# STI1 domain-containing protein (Fungi incertae sedis): nanobody edit notes

Target sequence, STI1 domain-containing protein: MAVHEAEKDADRCIELDSTFVRGYIRKAAVQLIKREFTEAIDTLKLAQEHDKDGKCSREIQQQLMKAYSAMNPTGNGESQEEVLKRAAQDPEVQRILSDPVMQQILQQMQADPKAAQEHLKNPQVAANIRKLMSAGIIRMA

Starting nanobody, with both chains numbered sequentially as shown rather than by an antibody scheme: EVQLVESGGGLVQAGESLRLSCAASGSIILLFTMGWYRQPPGKQREGVAAIRFFVEPIYAESVKGRFAISKANAKNTVYLQMNSLRPEDTAVYYCKVDQPPREYWGQGTQVTVSS

Here is the predicted structure of the unmutated complex.
Amino acid sequence: MAVHEAEKDADRCIELDSTFVRGYIRKAAVQLIKREFTEAIDTLKLAQEHDKDGKCSREIQQQLMKAYSAMNPTGNGESQEEVLKRAAQDPEVQRILSDPVMQQILQQMQADPKAAQEHLKNPQVAANIRKLMSAGIIRMA
Amino acid sequence: EVQLVESGGGLVQAGESLRLSCAASGSIILLFTMGWYRQPPGKQREGVAAIRFFVEPIYAESVKGRFAISKANAKNTVYLQMNSLRPEDTAVYYCKVDQPPREYWGQGTQVTVSS
Repeated sequence: MAVHEAEKDADRCIELDSTFVRGYIRKAAVQLIKREFTEAIDTLKLAQEHDKDGKCSREIQQQLMKAYSAMNPTGNGESQEEVLKRAAQDPEVQRILSDPVMQQILQQMQADPKAAQEHLKNPQVAANIRKLMSAGIIRMA
Repeated sequence: EVQLVESGGGLVQAGESLRLSCAASGSIILLFTMGWYRQPPGKQREGVAAIRFFVEPIYAESVKGRFAISKANAKNTVYLQMNSLRPEDTAVYYCKVDQPPREYWGQGTQVTVSS
């Protein structure tokens, strides 16, 4: 079955009976094949909401973990594997990610997204963060 | 190559807390997805939580609000803070690091929650 046709069938199942947890799981599986990882995560979260008995919880979580690992935080359809390959080939990205000061800054920004504005006041930190963003490694909200 | 060492497991009473640690050897793992899985007695291994750089952590529905995953990048270590433990949380807990196309697993640490 072609991926496009399988997605159409999964969408039709969801429209007819939104309580069918397996319909959401089928749609997410198609989205994973199409490399629509962020969409698959959203669909799997809907599956979780409808899985009141938890009968599908292991299947849903297994697919969530897979999609989560594969997604690109920029949401551009590129997989995390593709991003990591590009980062490994970019000496400037490698230098930034190996810098203990930058590692600390990036960890702080992840724990408190509002801290990003204070760090961006430092021109060198801002330049490093822009480089990571252009390389598709991070996304600022 | 990455090697993972879990620690922090043990026997606790229901309602108590434990913190699991997973120390990763190797160079930078900042960009990699790190996660916790568990295998309850007689059941298949299931995902518990995962954390990734600049992405909100994800959790299994059964542990949301009770467990918190965090990462100390300078130590190449991921943590799982497990609060309000229940007997159904009894399992061997495994750490995993995804370094596509490879994945690495720890050997596991036992958590036993008595009623």

Every structure and every binding verdict on this page is computed; nothing here has been measured.

1. This design carries two edits, L31→V in CDR1 and Y59→H in CDR2. In the starting nanobody, the parent here, L31 packs against target residues L84, L97 and I137, and its backbone hydrogen-bonds to Q80. Y59 only grazes target Q48 and Q61. In the event of L31→V with Y59→H, affinity for the target will probably decrease, and by a large margin. The model no longer settles on a trustworthy way of docking, so there are no new contacts to read. Valine is smaller than leucine and may fill the greasy pocket less well, but the edits came together and the loss can't be assigned to either. The starting nanobody remains the parent.

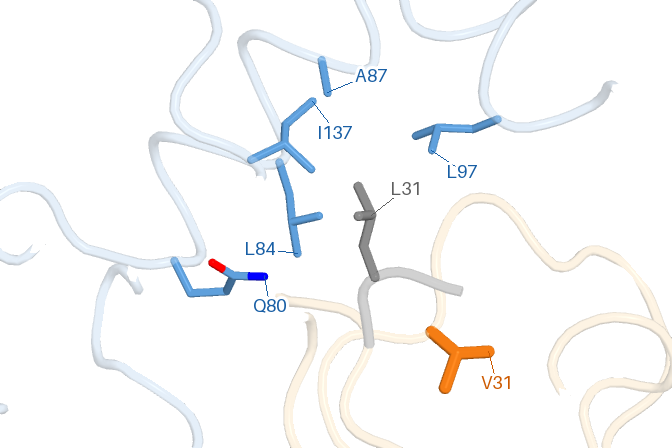
L31→V laid onto the parent's pose, near target Q80, L84, L97 and I137, with the old side chain gray, the new one orange and the target's residues blue. Dashes in these pictures mark polar contacts in a single prediction; the discussion ignores those that don't recur across predictions.

2. The edits are I28→M in CDR1 and F53→W in CDR2. In the parent, I28 packs on target L97 and S98, while F53 packs on L106 and I138. The predicted verdict for I28→M with F53→W: stabilizing for binding, by a plain margin. M28 now reaches target A87, A88 and Q94. W53 keeps L106 and I138 and adds a hydrogen bond to Q110. A few contacts are given up nearby, including R52 against M71 and F54 against M109. Tryptophan pairs a large aromatic surface with a polar N–H, which probably suits a patch that is greasy but has a glutamine at its edge. The two edits aren't separated, so they share the credit. Both are carried forward in the new parent.

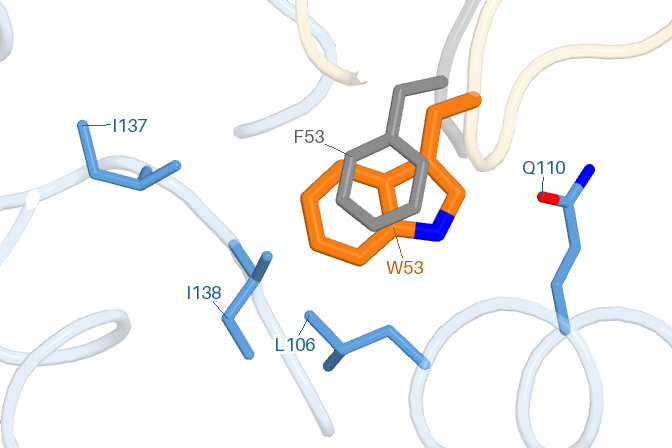
F53→W beside target L106, Q110, I137 and I138.

3. The edit is P100→N in CDR3. The parent's P100 packs on target E81, on the helix that also carries L84. Introduce P100→N and what you get is a predicted decline in binding, a large one. N100 makes only glancing contact with target S69, A70 and E81. Further off, M28 loses its packing on A87 and A88, and R52 no longer packs on Q80. Asparagine is more flexible and more polar than proline, so the loop is probably held less firmly against the helix. The parent is unchanged.

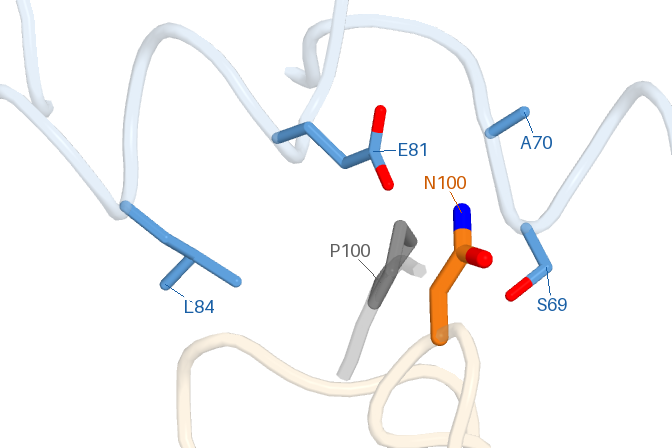
P100→N near target S69, A70, E81 and L84.

4. The edit is R52→Y in CDR2. In the parent, the R52 side chain hydrogen-bonds to the backbone of target Y68 and M71 and to Q80, and packs on Y68 and Q80. The residue's own backbone also bonds to Y68. It is the R52→Y variant whose binding to the target is assessed here, and that binding is predicted to be far weaker than that of the parent. No reliable docked arrangement comes out of the modelling. Tyrosine is neutral and has a single hydroxyl, so it probably can't replace the several polar contacts made by arginine. R52 stays.

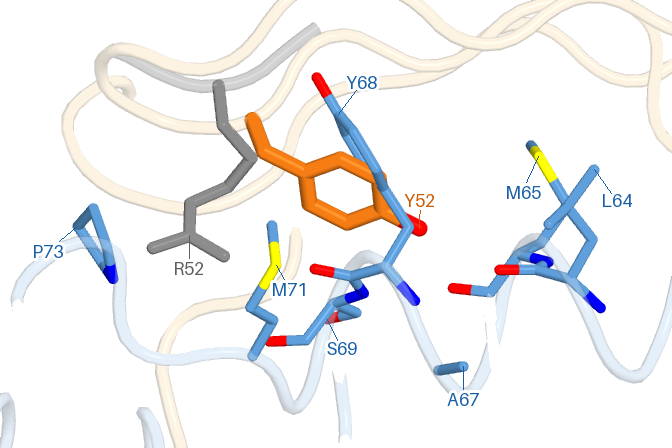
R52→Y laid onto the parent's pose, around target Y68, S69, M71 and P73.

5. This design combines S27→L in CDR1 with F54→M in CDR2. The parent's S27 just brushes target S98. Its F54 packs on Q110, and the F54 backbone hydrogen-bonds to the same residue. The predicted outcome of S27→L with F54→M for engagement of the target is a heavy loss. L27 finds no lasting partner on the target, and M54 skims Q110, R139 and A141. M28 moves from A87 and A88 to Q103, and L31 comes away from L84. Leucine puts a greasy side chain where it finds nothing greasy to cover, which may be part of the problem, but the pair leaves the blame undivided. Neither edit is kept.

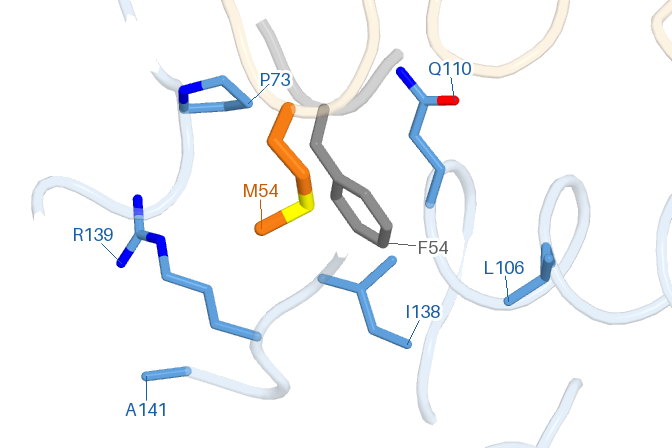
F54→M near target L106, Q110, I138, R139 and A141.

6. The edits are T33→Q in CDR1 and I58→F in CDR2. The parent's T33 packs on target Y68 and S69, and I58 packs on L64, M65 and Y68, so the two sit on neighboring parts of one surface. In the event of T33→Q with I58→F, affinity for the target will probably decrease sharply. The model can't place the binder with any confidence. Both replacements are bulkier than the originals, and a surface already in close contact may have no room for them. Which one matters more can't be told from this design. The parent stands.

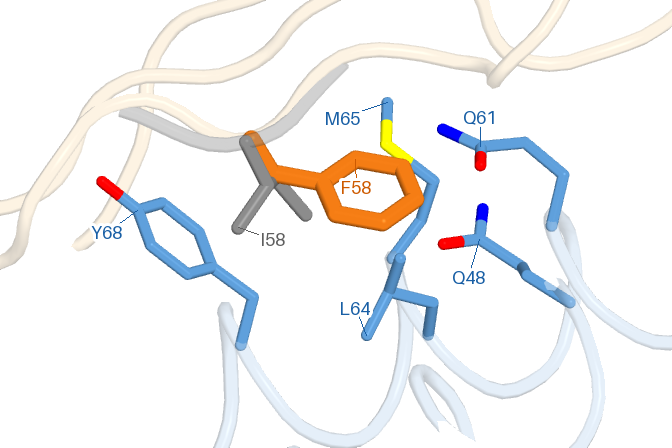
I58→F laid onto the parent's pose, with target Q61, L64, M65 and Y68.

7. The edit is S27→T in CDR1, on its own. S27 has only a slight touch on target S98 in the parent. The predicted verdict for S27→T: strongly destabilizing for binding. T27 has no stable contact with the target. The changes show up next door, where M28 leaves A87 and A88 and L31 leaves L84, while R52 gains packing on M71. Threonine adds just one methyl group to serine, so the contacts don't really explain so large an effect. A small disturbance in how CDR1 sits is one possibility. S27 is retained.

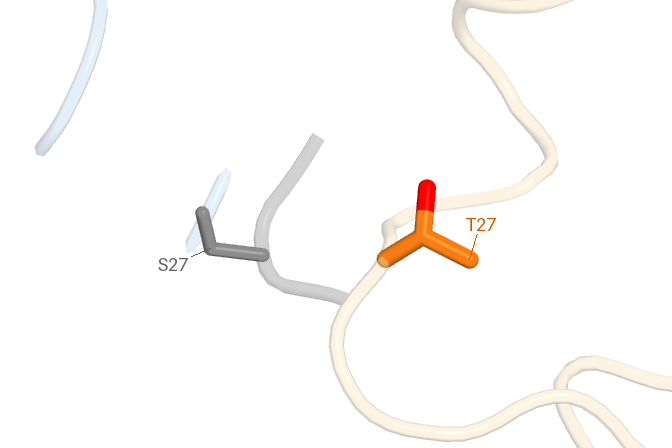
S27→T with the old binder laid onto the new pose; no target residue is close enough to be drawn.

8. The edit is F32→L in CDR1. The parent's F32 packs on target L84, a residue that L31 also covers. Introduce F32→L and what you get is a predicted decline in binding, again a large one. The docked pose becomes too uncertain to interpret. Leucine is still hydrophobic but is smaller and has no aromatic ring, so it probably covers less of the greasy surface around L84. The parent keeps F32.

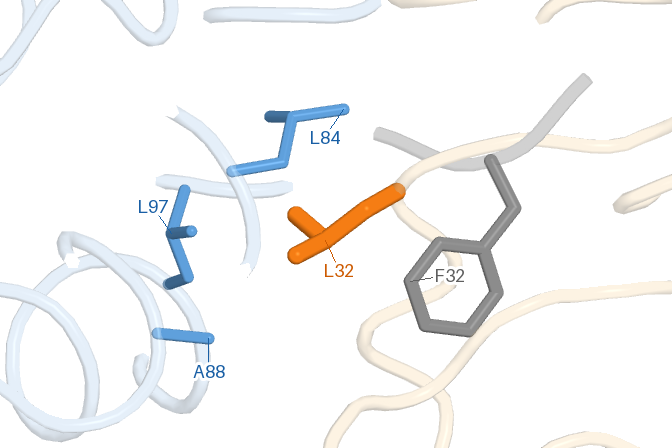
F32→L near target L84, A88 and L97.

9. The edits are I51→F and W53→A, both in CDR2. In the parent, I51 has a marginal contact with target Y68. W53 packs on L106 and I138 and hydrogen-bonds to Q110. It is the I51→F, W53→A variant whose binding to the target is assessed here, and that binding is predicted to be much weaker than that of the parent. No dependable pose remains. Alanine can offer neither the broad surface nor the hydrogen bond of tryptophan, a likely contributor, though the added bulk at 51 could matter too. Neither edit goes forward.

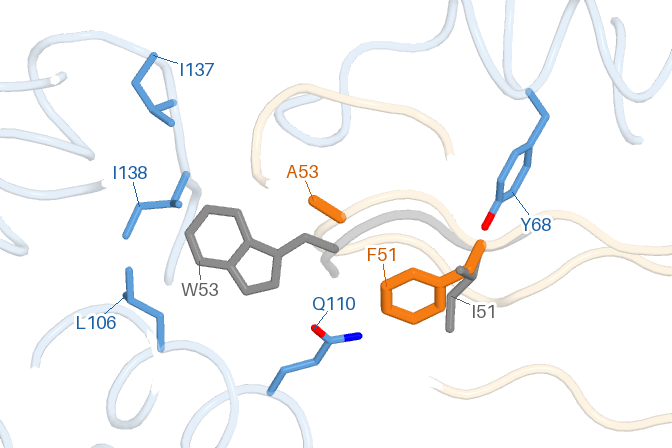
I51→F and W53→A laid onto the parent's pose, near target Y68, L106, Q110 and I138.

10. This design has L31→G in CDR1 and R52→T in CDR2. The parent's L31 packs on target L84, L97 and I137, with a backbone hydrogen bond to Q80. R52 bonds through its side chain to Q80 and to the backbone of Y68 and M71. The predicted outcome of L31→G with R52→T for engagement of the target is a severe loss. The modelling gives no binding mode worth trusting. Glycine removes the whole greasy side chain at 31, and threonine is short and uncharged at 52, so both probably cost contacts. Their shares can't be separated. The parent is the same as before.

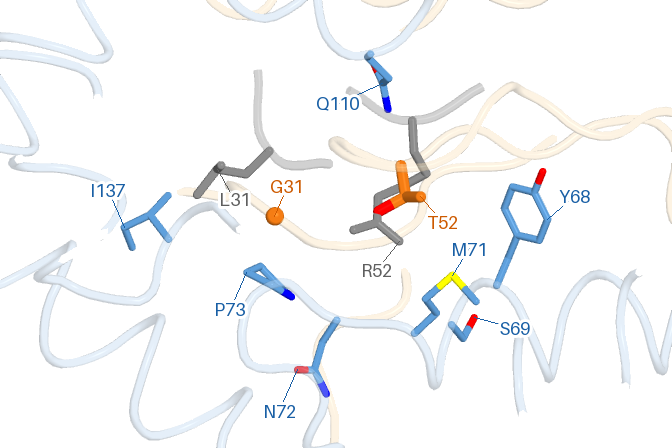
L31→G and R52→T near target Y68, S69, M71, Q110 and I137.

11. The edit is F54→G in CDR2. The parent's F54 packs on target Q110 and hydrogen-bonds to it through its backbone. In the event of F54→G, affinity for the target will probably increase, by a plain margin. G54 itself hardly meets the target, with light touches on P73 and Q110. The gains are at its neighbors: W53 hydrogen-bonds to the backbone of L106, the V55 backbone bonds to Y68, and L30 packs on Q107. R52 gives up its bond to Q80. Glycine is small and flexible, which probably lets the loop settle with the residues on either side better placed. F54→G joins I28→M and F53→W in the new parent.

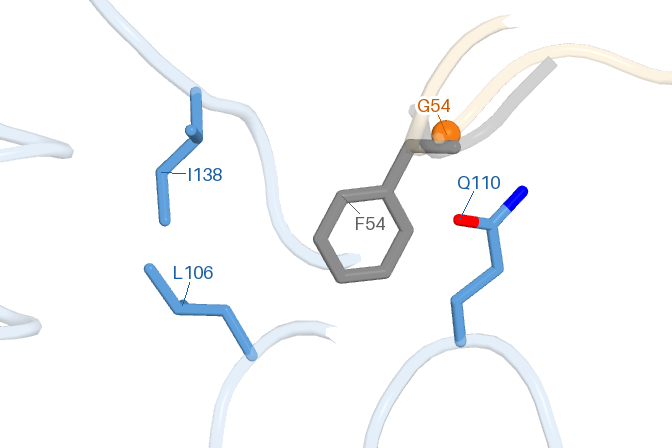
F54→G near target L106, Q110 and I138.

12. The edits are R52→Y and V55→N, both in CDR2. In this parent, the R52 side chain hydrogen-bonds to the backbone of target Y68, S69 and M71. V55 packs on Y68, M71 and P73, and its backbone bonds to Y68. The predicted verdict for R52→Y with V55→N: strongly destabilizing for binding. The binder's placement is left unresolved. Tyrosine lacks arginine's charge, and asparagine puts a polar group where a greasy one was packed, so either could plausibly hurt. The design doesn't say how much each contributes. Both are dropped.

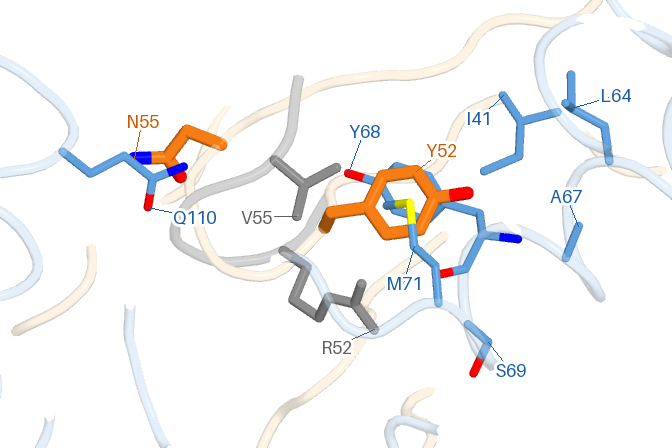
R52→Y and V55→N laid onto the parent's pose, around target Y68, S69, M71 and Q110.

13. The edit is R52→S, alone. The parent's R52 holds the backbone of target Y68, S69 and M71 through its side chain, and packs on Y68. Introduce R52→S and what you get is a predicted decline in binding, and a steep one. S52 still packs on Y68, but the hydrogen bonds are gone and the whole binder shifts. M28 loses A87 and A88, and W53 loses L106. Serine is short and neutral, so it probably can't reach the backbone groups that arginine holds. R52 remains in the parent.

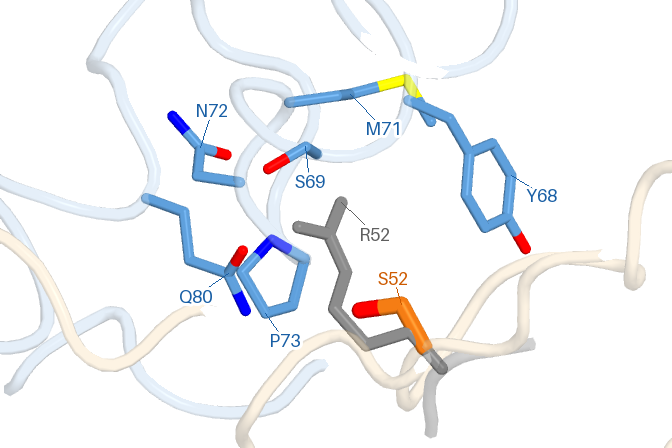
R52→S near target Y68, S69, M71, P73 and Q80.

14. The edit is R52→H. The starting contacts are the same: side-chain hydrogen bonds to the backbone of target Y68, S69 and M71, with packing on Y68. It is the R52→H variant whose binding to the target is assessed here, and that binding is predicted to be far weaker than that of the parent. The model offers no firm pose. Histidine can form hydrogen bonds, but it is shorter than arginine and mostly uncharged at neutral pH, so it is probably a poor stand-in. The parent doesn't change.

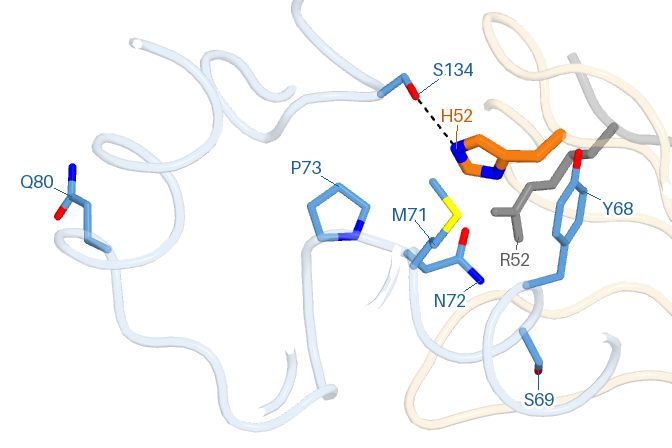
R52→H near target Y68, S69, M71, P73 and Q80.

15. The edit is I58→W in CDR2. The parent's I58 packs on target L64, M65 and Y68. The predicted outcome of I58→W for engagement of the target is a large loss. W58 packs on the same three residues, and A50 even gains a backbone hydrogen bond to Y68. Around it, though, T33 loses S69, R52 no longer packs on Y68, and the V55 backbone loses its bond to Y68. Tryptophan is much larger than isoleucine and probably pushes its neighbors out of place. I58 is kept.

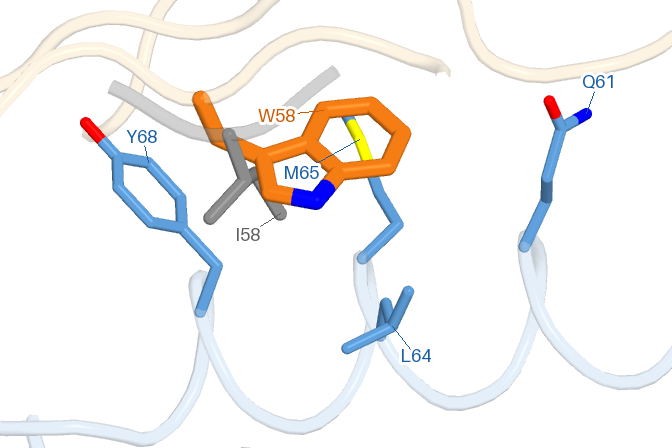
I58→W near target Q61, L64, M65 and Y68.

16. The edit is P101→R in CDR3. The parent's P101 packs on target E81, next to P100. In the event of P101→R, affinity for the target will probably decrease by a wide margin. R101 ends up close to target K85, which is also positively charged. P100 gains packing on L84 and N73 on Q107, while M28 loses A88 and R52 loses its bond to the backbone of S69. Repulsion between like charges is a probable part of the cost, despite E81 being nearby. P101 stays.

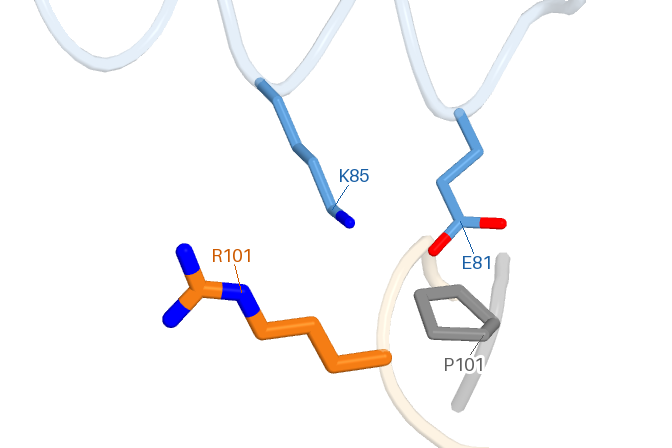
P101→R near target E81 and K85.

17. The edits are L30→H in CDR1 and V55→N in CDR2. The parent's L30 packs on target L106 and Q107. V55 packs on Y68, M71 and P73, and its backbone hydrogen-bonds to Y68. The predicted verdict for L30→H with V55→N: strongly destabilizing for binding. No convincing docked structure is recovered. Both edits swap a greasy side chain for a more polar one in a packed spot, which probably weakens the fit, but the two effects are not separated. The parent carries on without them.

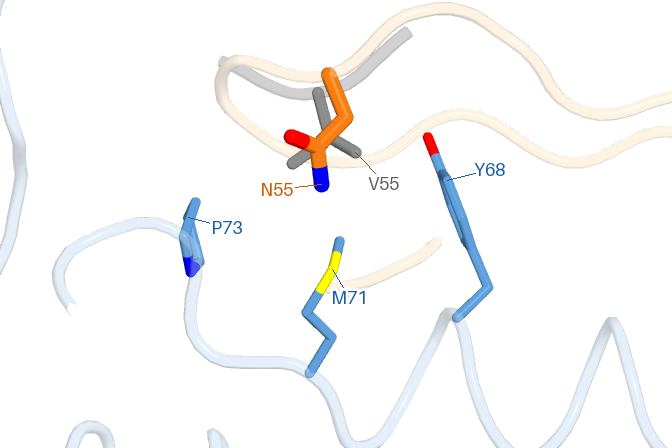
V55→N laid onto the parent's pose, near target Y68, M71 and P73.

18. The edit is P101→I in CDR3. In the parent, P101 packs on target E81. Introduce P101→I and what you get is a predicted decline in binding, a large one. The binding pose is lost to uncertainty. Isoleucine has no charge, so repulsion from K85 can't be the reason here. What it shares with arginine at this position is the absence of proline's rigid ring, which may help hold CDR3 in shape. The parent is unchanged.

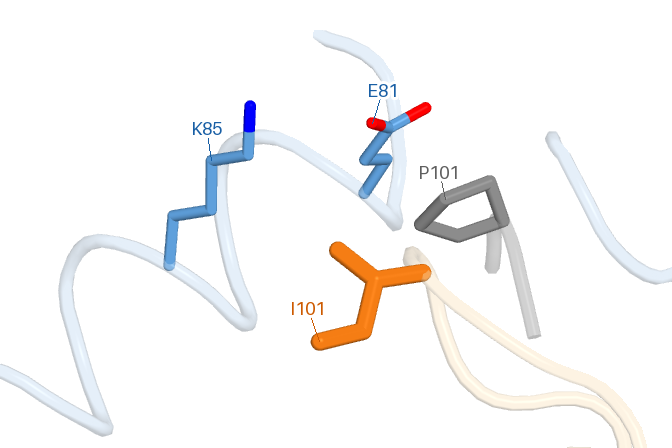
P101→I laid onto the parent's pose, near target E81 and K85.

The best design overall is therefore the one from paragraph 11, with I28→M, F53→W and F54→G. It is predicted to bind far better than the starting nanobody.

Final nanobody: EVQLVESGGGLVQAGESLRLSCAASGSMILLFTMGWYRQPPGKQREGVAAIRWGVEPIYAESVKGRFAISKANAKNTVYLQMNSLRPEDTAVYYCKVDQPPREYWGQGTQVTVSS

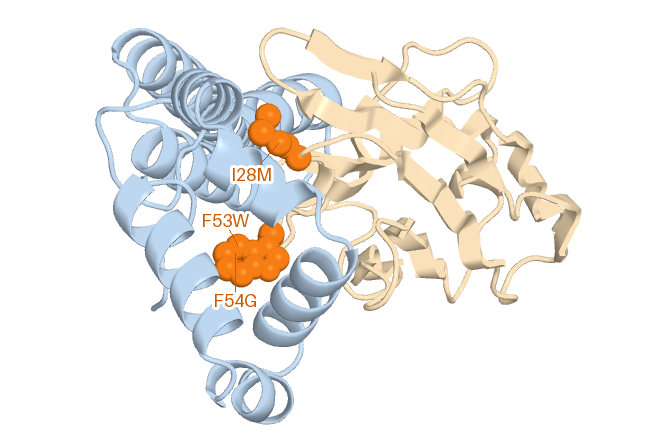
The whole final complex, with the target pale blue, the binder pale orange and the side chains that differ from the start as orange spheres.

**What this target wants from a binder**

The predictions favor a binder that covers a greasy, mostly helical surface and holds its polar rim at a few fixed points. The clearest such point is position 52. Tyrosine, serine and histidine each fail there alone, and threonine fails alongside another edit, so a long, positively charged arginine that can reach the backbone of target Y68, S69 and M71 looks hard to replace.

In CDR1, the predictions favor a phenylalanine at 32 against target L84. A leucine at 31, between L84, L97 and I137, also looks valuable, though it was only ever changed together with another residue. Position 27 is best left as serine, for reasons the contacts don't show. In CDR2, a medium-sized greasy residue suits 58: tryptophan is too much there, and phenylalanine did no better in a paired design. Tryptophan at 53 fits target L106, Q107, Q110 and I138, and methionine at 28 fits A87 and A88, but their benefit was seen only jointly. Glycine at 54 is favored over phenylalanine, a reminder that a residue can help by making room. Valine at 55 is probably worth keeping greasy, though asparagine was never tried there alone.

In CDR3, the predictions favor proline at both 100 and 101, against target E81. The things to avoid are extra positive charge near K85, oversized side chains beside Y68, and small or polar replacements where the binder packs on greasy residues.